# Designing a nanobody against Immunity protein 10

The target is Immunity protein 10 of a bacterial polymorphic toxin system.

Target sequence: MILAPEKLSFRISTTDIEVIYTESNGVKLTVEVQSLDDFRHDKYHAVTFNFSNVAEVKCISLNFSEFNHDEYEISLKIDDPLTYWEQTGINPDPGVYCVTNSELLRDKGLVYDPNNRLNLKHYLIIGYDSYAEVIASKYEFSGI

Starting nanobody, numbered sequentially along the chain: EVQLVESGGGLVQAGGSLRLSCVASGINVKKAYLAWYRQPPGNERDWVATIWMRFPSYADSVKGRFTVSRDNAKNTLYLQMNSLEPEDTATYYCWDSVKKIWGQGTLVTVSS

Backbone model:
Amino acid sequence: MILAPEKLSFRISTTDIEVIYTESNGVKLTVEVQSLDDFRHDKYHAVTFNFSNVAEVKCISLNFSEFNHDEYEISLKIDDPLTYWEQTGINPDPGVYCVTNSELLRDKGLVYDPNNRLNLKHYLIIGYDSYAEVIASKYEFSGI
Amino acid sequence: EVQLVESGGGLVQAGGSLRLSCVASGINVKKAYLAWYRQPPGNERDWVATIWMRFPSYADSVKGRFTVSRDNAKNTLYLQMNSLEPEDTATYYCWDSVKKIWGQGTLVTVSS
Repeated sequence: MILAPEKLSFRISTTDIEVIYTESNGVKLTVEVQSLDDFRHDKYHAVTFNFSNVAEVKCISLNFSEFNHDEYEISLKIDDPLTYWEQTGINPDPGVYCVTNSELLRDKGLVYDPNNRLNLKHYLIIGYDSYAEVIASKYEFSGI
Repeated sequence: EVQLVESGGGLVQAGGSLRLSCVASGINVKKAYLAWYRQPPGNERDWVATIWMRFPSYADSVKGRFTVSRDNAKNTLYLQMNSLEPEDTATYYCWDSVKKIWGQGTLVTVSS
């Protein structure tokens, strides 16, 4: 699977992932992050991602192994991530990704969205020892 | 006082394998931006692989042959090198991009 990093000015830290699902409001996902200024001053802030039109959320809390290198690849190749972050304002490995050519969406896309109206995406949100997958149309975030 | 100490280099025949280690102190490898570089004799340092928080990235010349990983309990970064070729002969360095610190290097020699 190829992971496209979301264009975010921050990275997810090594804190817990909190997921709140309701049928009417979808998914709110809260993590601690570091902006570049946070990173330099050893500070952290909470950010809440609000996903819209959620078809599926999956939480894995016992992931003690690193991801398999052969299974996942980041689409962005950068040898100096800190310089990239400093120069562009974008963290090259934020911990929030869109899965390109998602097998899940290829196999279940019409089950989730039979009229193909929602423009569903396969998001991956990765913490230290856990991760979440969210099938949704889009997200917004707050808390920075 | 951040230190990076490489080991595991040596002489190996073409087609062989080696595993390099980079033991870190003063930083947490789980959260660090660490990379492997190599310097062939008489040449400049070339990027080999980076391990970010979760996902590695590789130079095209080593992709599919080399694997970077870490052991958080030992605070150690690894480079597994398979299907070695004479052009892989170099001194291999561990690099911390945040602290701007190199290890001392470990020599790998691949004989034909």

All structures and outcomes here are computed predictions, and none has been tested by experiment.

## CDR1 and target Tyr128

Trial 1 makes the change K30I in CDR1, and the variant is predicted to bind about as well as the starting design. Binder Lys30 rests against target Tyr128, and isoleucine does the same. Both offer hydrocarbon to an aromatic ring, so this contact apparently has no need of a positive charge. The starting design remains the reference, the best design so far and the base for the next trial.

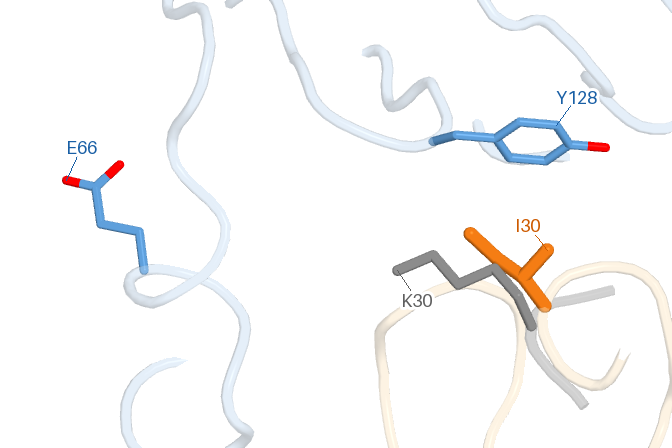
K30I is shown near target Glu66 and Tyr128, with the old side chain gray, the new one orange and target residues blue. Here and below, any dashes link polar atoms that lie close in one sampled model; the text goes by what most predictions agree on, which may be fewer bonds.

## The hydrophobic contacts of CDR2 and its neighbors

Trial 2 combines F55V in CDR2 with S97N and V98R in CDR3, giving a poorer predicted binder. In the reference, binder Phe55 lies among target Leu3, Phe67, Tyr72, Ile74, Tyr97 and Ile126. Binder Ser97 grazes target Asp80 and Leu82, while binder Val98 meets target Phe39 and Leu82. The variant cannot be placed reliably on the target, so its contacts are unknown. Valine may be too short for the first patch, or arginine too large and polar beside Phe39. The changes are discarded.

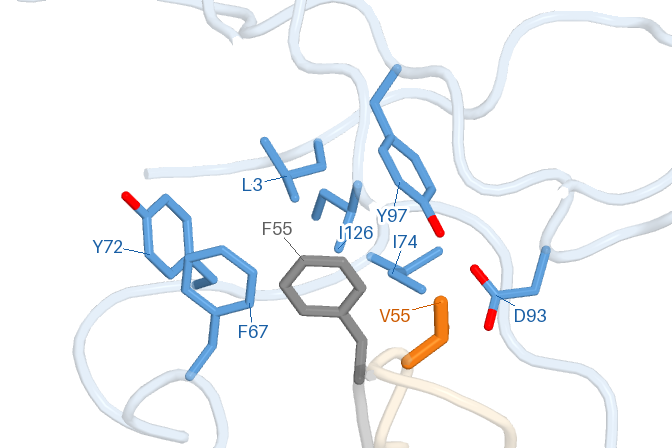
F55V is laid onto the earlier design's pose, among target Leu3, Phe67, Tyr72, Ile74, Tyr97 and Ile126.

With Y33S in CDR1 and W52N, P56I and S57N in CDR2, trial 3 is predicted to bind worse. Binder Tyr33 originally hydrogen-bonds to target Arg11 and Asn91 and leans on Pro81. Binder Trp52 covers target Ile78, Pro81, Pro92 and Asp93. Binder Pro56 meets target His69, and binder Ser57 brushes target Leu76 and Lys77. No dependable arrangement emerges for the variant. Replacing both aromatic rings with small polar groups plausibly leaves too little cover for target Pro81, though no single change can be blamed. The reference stands.

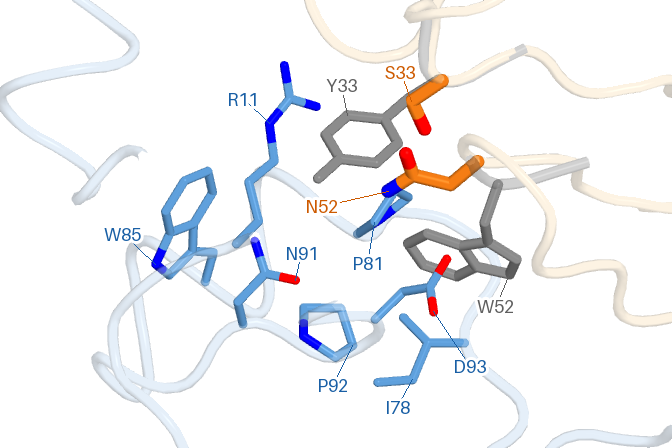
W52N and Y33S are laid onto the earlier design's pose, near target Arg11, Ile78, Pro81, Asn91, Pro92 and Asp93.

Trial 4 introduces W52M, M53I and F55I, all in CDR2, and the result is a far better predicted binder. Binder Met52 keeps tryptophan's contacts with target Pro81, Pro92 and Asp93 but lets go of Ile78. Binder Ile53 reaches target Arg11 and Tyr128, where methionine had supplied a backbone hydrogen bond to Asp93. Binder Ile55 retains target Leu3, Ile74 and Tyr97, gives up the rest of phenylalanine's patch, and bonds to Asp93 through its backbone.

Hydrogen bonds also appear from binder Lys31 to target Tyr44, from binder Thr50 to the backbone of target Ile78, and from the backbone of binder Arg54 to target Asp93. Slimmer side chains that are still hydrophobic may let the loop settle close enough to make them. All three changes enter the new reference and share the credit.

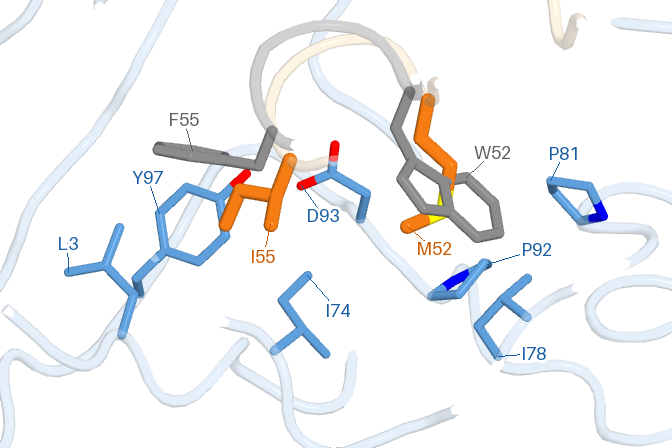
F55I and W52M are shown with target Leu3, Ile74, Ile78, Pro81, Pro92, Asp93 and Tyr97.

## CDR3 and target Leu82

Trial 5 tests V98G in CDR3, which is predicted to bind better. Binder Val98 contacts target Phe39 and Leu82, whereas glycine only skims Leu82. The contacts alone do not explain the gain. Valine may crowd this spot, or glycine may allow a more comfortable backbone turn. Gly98 is carried into the reference.

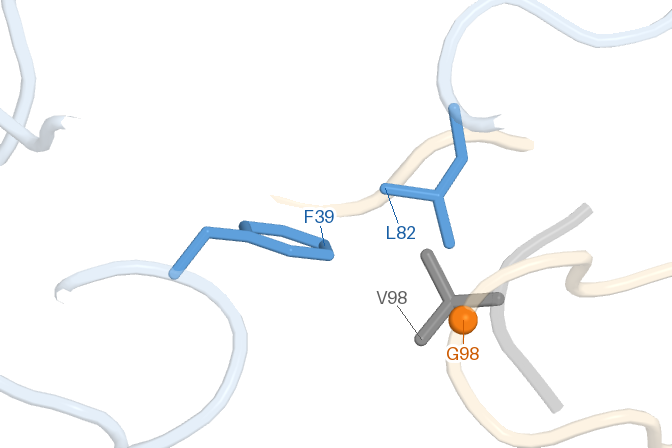
V98G is shown beside target Phe39 and Leu82.

## CDR1 and CDR2 around target Pro81

Trial 6 brings together K30R and Y33I in CDR1 and I55L in CDR2, and is predicted to bind much worse. Binder Arg30 keeps target Tyr128 and adds a salt bridge to Asp129. Binder Tyr33 had contacted target Arg11, Phe39, Pro81 and Trp85 and bonded to Asn91, but isoleucine reaches only Phe39 and Leu82. Binder Leu55 holds target Ile74 while moving from Tyr72 and Asp93 toward Phe67, His69 and Ile126.

The backbones of binder residues 54 and 55 both lose their bonds to target Asp93, and binder Trp47 leaves target Lys77. New bonds from CDR2 to target Arg11 and Tyr128 evidently fail to compensate, which suggests that the loop's seating matters more than an added charge pair. The reference is unchanged.

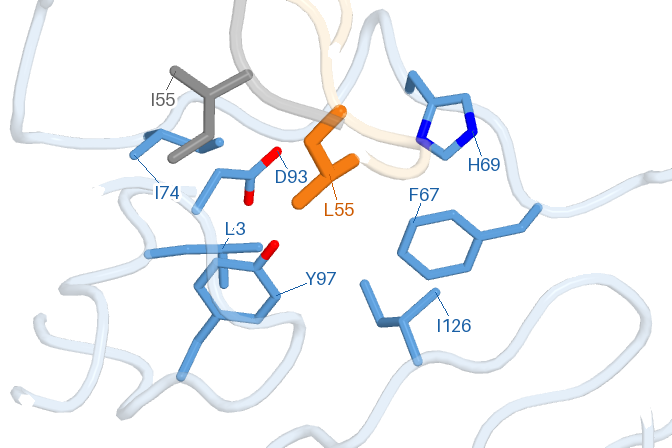
I55L is shown among target Phe67, His69, Ile74, Asp93 and Ile126.

Y33L, on its own in trial 7, leaves predicted binding about the same. Binder Leu33 keeps target Phe39 and Pro81 and adds Leu82, losing Arg11, Trp85 and the bond to Asn91. The nanobody shifts: binder Tyr37 replaces Thr50 in bonding to the backbone of target Asp79, and binder Lys63 pairs with target Glu73, while binder Arg54 loses its hold on target Tyr72 and Tyr97. These gains and losses seem to balance. The reference keeps Tyr33.

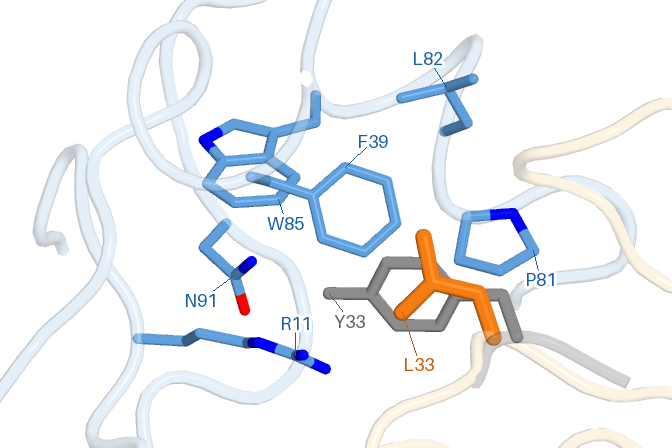
Y33L is shown with target Arg11, Phe39, Pro81, Leu82, Trp85 and Asn91.

In trial 8, the CDR2 changes T50H, M52W and S57F yield a far poorer predicted binder. Binder Thr50 had hydrogen-bonded to the backbone of target Ile78 and Asp79, and binder Ser57 to that of Ile78. His50 merely touches target Pro81, and Phe57 lies against target Ile74. Despite its size, binder Trp52 keeps only Pro81 and Asp93, losing methionine's contacts with Ile78 and Pro92. Binder Trp47 also parts from target Lys77 and Ile78. The added rings probably hold the nanobody away from this target loop, and none is retained.

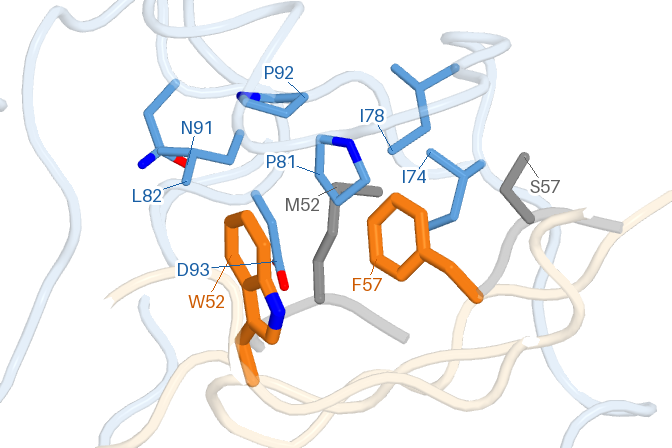
M52W and S57F are shown near target Ile74, Ile78, Pro81, Pro92 and Asp93.

Trial 9 tries Y33D, with little difference in predicted binding. Binder Asp33 forms a salt bridge with target Arg11 and still touches Pro81, but gives up Phe39, Trp85 and Asn91. Binder Tyr37 again takes over from Thr50 at target Asp79, and binder Ser97 bonds to the backbone of target Leu82. The site appears to accept a charge pair in place of broad ring contact, since it offers both an arginine and nonpolar surface. Tyr33 stays in the reference.

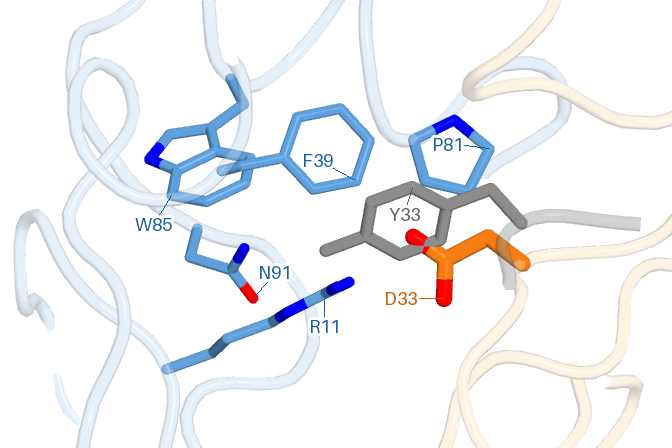
Y33D is shown with target Arg11, Phe39, Pro81, Trp85 and Asn91.

Trial 10 spans the CDRs with Y33F, I53F, S57E and G98R, and the variant is predicted to bind far worse. Its position on the target is too uncertain to read contacts from. Phenylalanine at binder position 33 lacks the hydroxyl that bonded to target Asn91. Binder Ile53, which sat against target Arg11 and bonded to Asp93 through its backbone, becomes bulkier. Long, charged side chains replace binder Ser57 beside target Ile78 and binder Gly98 beside target Leu82. Crowding is a plausible but unconfirmed cause, and the set is dropped.

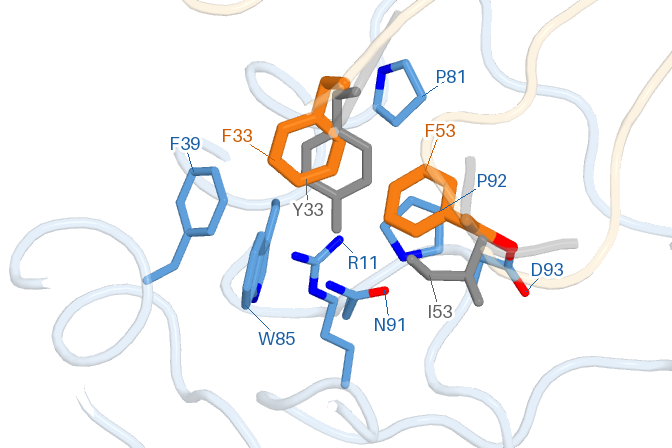
Y33F and I53F are shown near target Arg11, Phe39, Pro81, Trp85, Asn91 and Asp93.

Trial 11 pairs K30R and Y33F in CDR1 with M52L and P56L in CDR2, producing a better predicted binder. Binder Arg30 keeps target Tyr128 and gains a salt bridge with Glu66. Binder Phe33 loses the bond to target Asn91 but keeps Arg11, Phe39, Pro81 and Trp85 and adds Leu82. Binder Leu52 retains target Pro81 and Asp93, releasing Ile78 and Pro92.

Binder Leu56 meets target Phe67, where proline had met Tyr72, and binder Ile51 joins it there. Binder Arg54 trades a bond to target Tyr72 for one to the backbone of Ile12, while binder Ile55 loses Tyr72 and its bond to Asp93. The new salt bridge and the hydrophobic cover of Phe67 may outweigh the losses. All four changes are carried forward. K30R and Y33F each appeared earlier in poorer predicted binders, a reminder that a group's outcome does not judge each member.

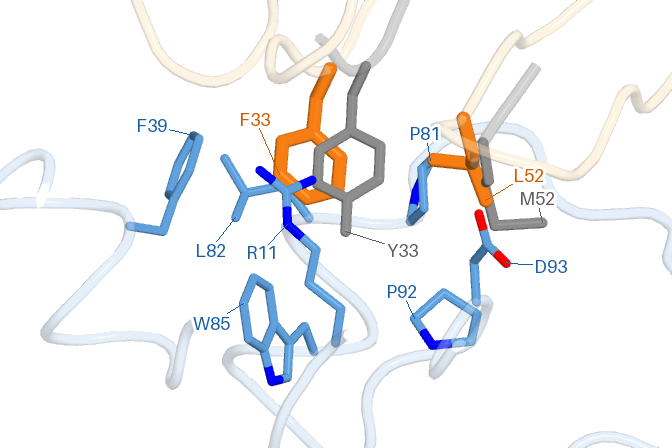
Y33F and M52L are shown with target Arg11, Phe39, Pro81, Leu82, Trp85 and Asp93.

## CDR2 and the surrounding target loops

Trial 12 makes I55L alone, and predicted binding is essentially unchanged. Like isoleucine in this reference, binder Leu55 contacts target Ile74, Leu76 and Asp93. Binder Arg54 loses a contact with target Ile12, and binder Ser57 a bond to target Leu76, at no clear cost. Either isomer seems to fit, so the loss in trial 6 may reflect the accompanying changes or the different background. Ile55 remains.

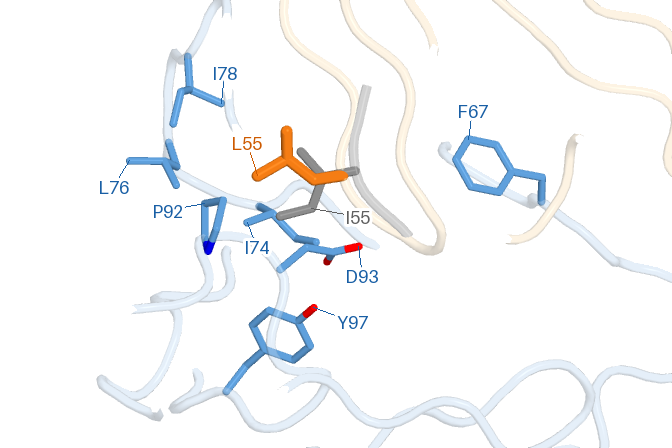
I55L is shown near target Phe67, Ile74, Leu76 and Asp93.

A much poorer predicted binder comes from trial 13, with F33H in CDR1 and L52V and L56I in CDR2. Binder His33 keeps target Phe39, Pro81 and Leu82 but loses Arg11 and Trp85. Binder Val52 touches Pro81 without reaching Asp93, and binder Ile56 meets target His69 instead of Phe67. Binder Ile51 also leaves Phe67, binder Ile55 leaves target Leu76, and binder Thr50 loses its bond to target Ile78. Modest differences in length, branching and polarity seem together to loosen a close fit. The reference holds.

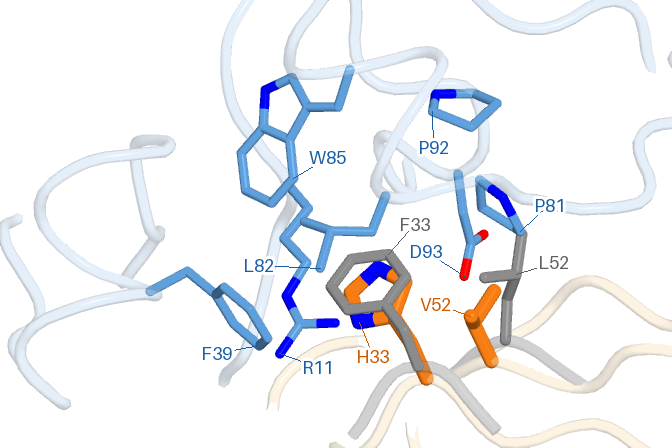
F33H and L52V are shown with target Arg11, Phe39, Pro81, Leu82, Trp85 and Asp93.

Trial 14, T50V in CDR2, is predicted to bind about as well as the reference. Valine has threonine's shape without its hydroxyl. In place of hydrogen bonds to the backbone of target Ile78 and Asp79, it makes nonpolar contact with Ile78, keeping Pro81. Binder Ser57 also gains contact with Ile78. Compact shape may therefore matter more here than hydrogen bonding. Thr50 is retained.

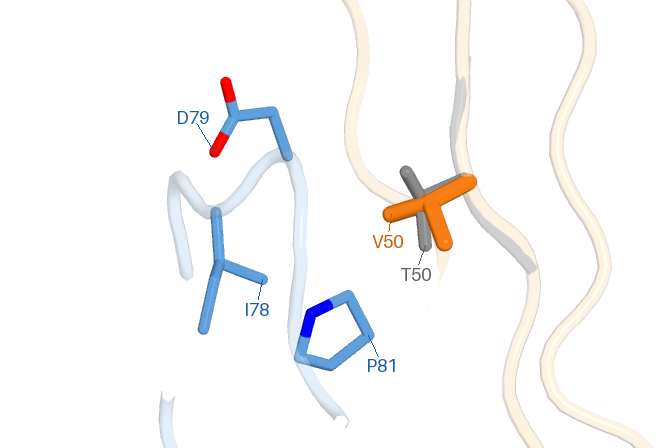
T50V is shown beside target Ile78, Asp79 and Pro81.

Trial 15 changes CDR2 with L52Y, R54E, L56S and Y58E, and is predicted to bind far worse. In the reference, binder Arg54 forms a salt bridge with target Asp93, hydrogen-bonds to Tyr97, and bonds to the backbones of Ile12, Asp93 and Ile126. Glutamate keeps its own backbone bond to Asp93 and touches Tyr72 and Ile126, but the rest of the network disappears. Binder Ser56 has no lasting contact to replace leucine's with target Phe67, and binder Glu58, like the tyrosine before it, only grazes target Lys77.

Binder Tyr52 adds target Asn91 and Pro92, yet the nanobody shifts, breaking the salt bridge from binder Arg30 to target Glu66 and the bond from binder Thr50 to target Ile78. Reversing the charge beside Asp93 is a likely contributor, although it is not tested alone. The changes are discarded.

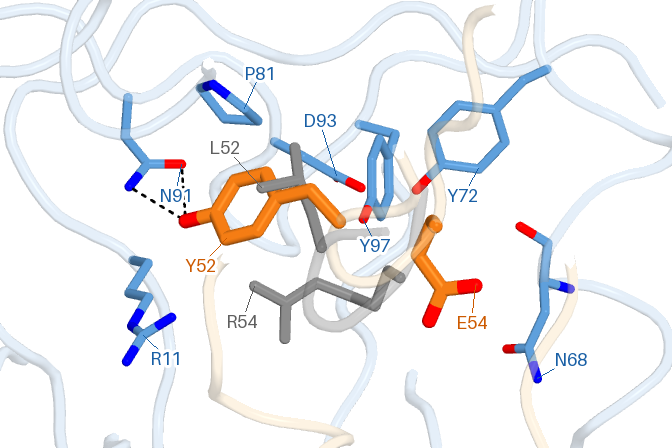
R54E and L52Y are shown near target Tyr72, Pro81, Asn91, Asp93 and Tyr97.

## What the target wants from a binder

The best design comes from trial 11 and carries K30R, Y33F, W52L, M53I, F55I, P56L and V98G. It is predicted to bind far better than the starting nanobody, with a confidently modelled interface.

Its sequence is: EVQLVESGGGLVQAGGSLRLSCVASGINVRKAFLAWYRQPPGNERDWVATILIRILSYADSVKGRFTVSRDNAKNTLYLQMNSLEPEDTATYYCWDSGKKIWGQGTLVTVSS

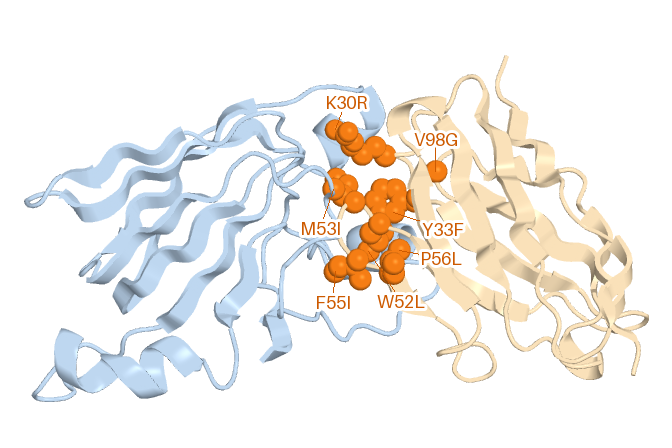
The final complex is shown with the target pale blue, the binder pale orange and side chains that differ from the start as orange spheres.

The predictions favor an interface centered on CDR2, with binder Arg54 linking target Asp93, Tyr97 and nearby backbone. Around it they favor medium-sized aliphatic side chains: Leu52 against target Pro81, Ile53 against Arg11 and Tyr128, isoleucine or leucine at 55 against Ile74 and Leu76, and Ile51 and Leu56 against Phe67. Beside target Ile78, compact residues are preferred, with threonine or valine at binder position 50 and serine at 57. Most of these preferences are inferred from grouped changes.

In CDR1, binder Phe33 covers the patch formed by target Arg11, Phe39, Pro81, Leu82 and Trp85, although leucine and aspartate each match tyrosine in an earlier background. Binder Arg30 lies against target Tyr128 and pairs with Glu66, as does framework Arg70. Framework Trp47 and Asp60 hold the target loop at Lys77. In CDR3, glycine is favored over valine at 98, the only gain traced to a single change.

The predictions argue against adding bulky rings at binder positions 50, 52, 53 and 57, shortening the hydrophobic side chains at 52, 55 and 56, placing an acid at 54, or putting arginine at 98. Each warning comes from changes made in combination. Overall, they favor side chains large enough to cover the target's hydrophobic patches and slim enough to let CDR2 reach its backbone.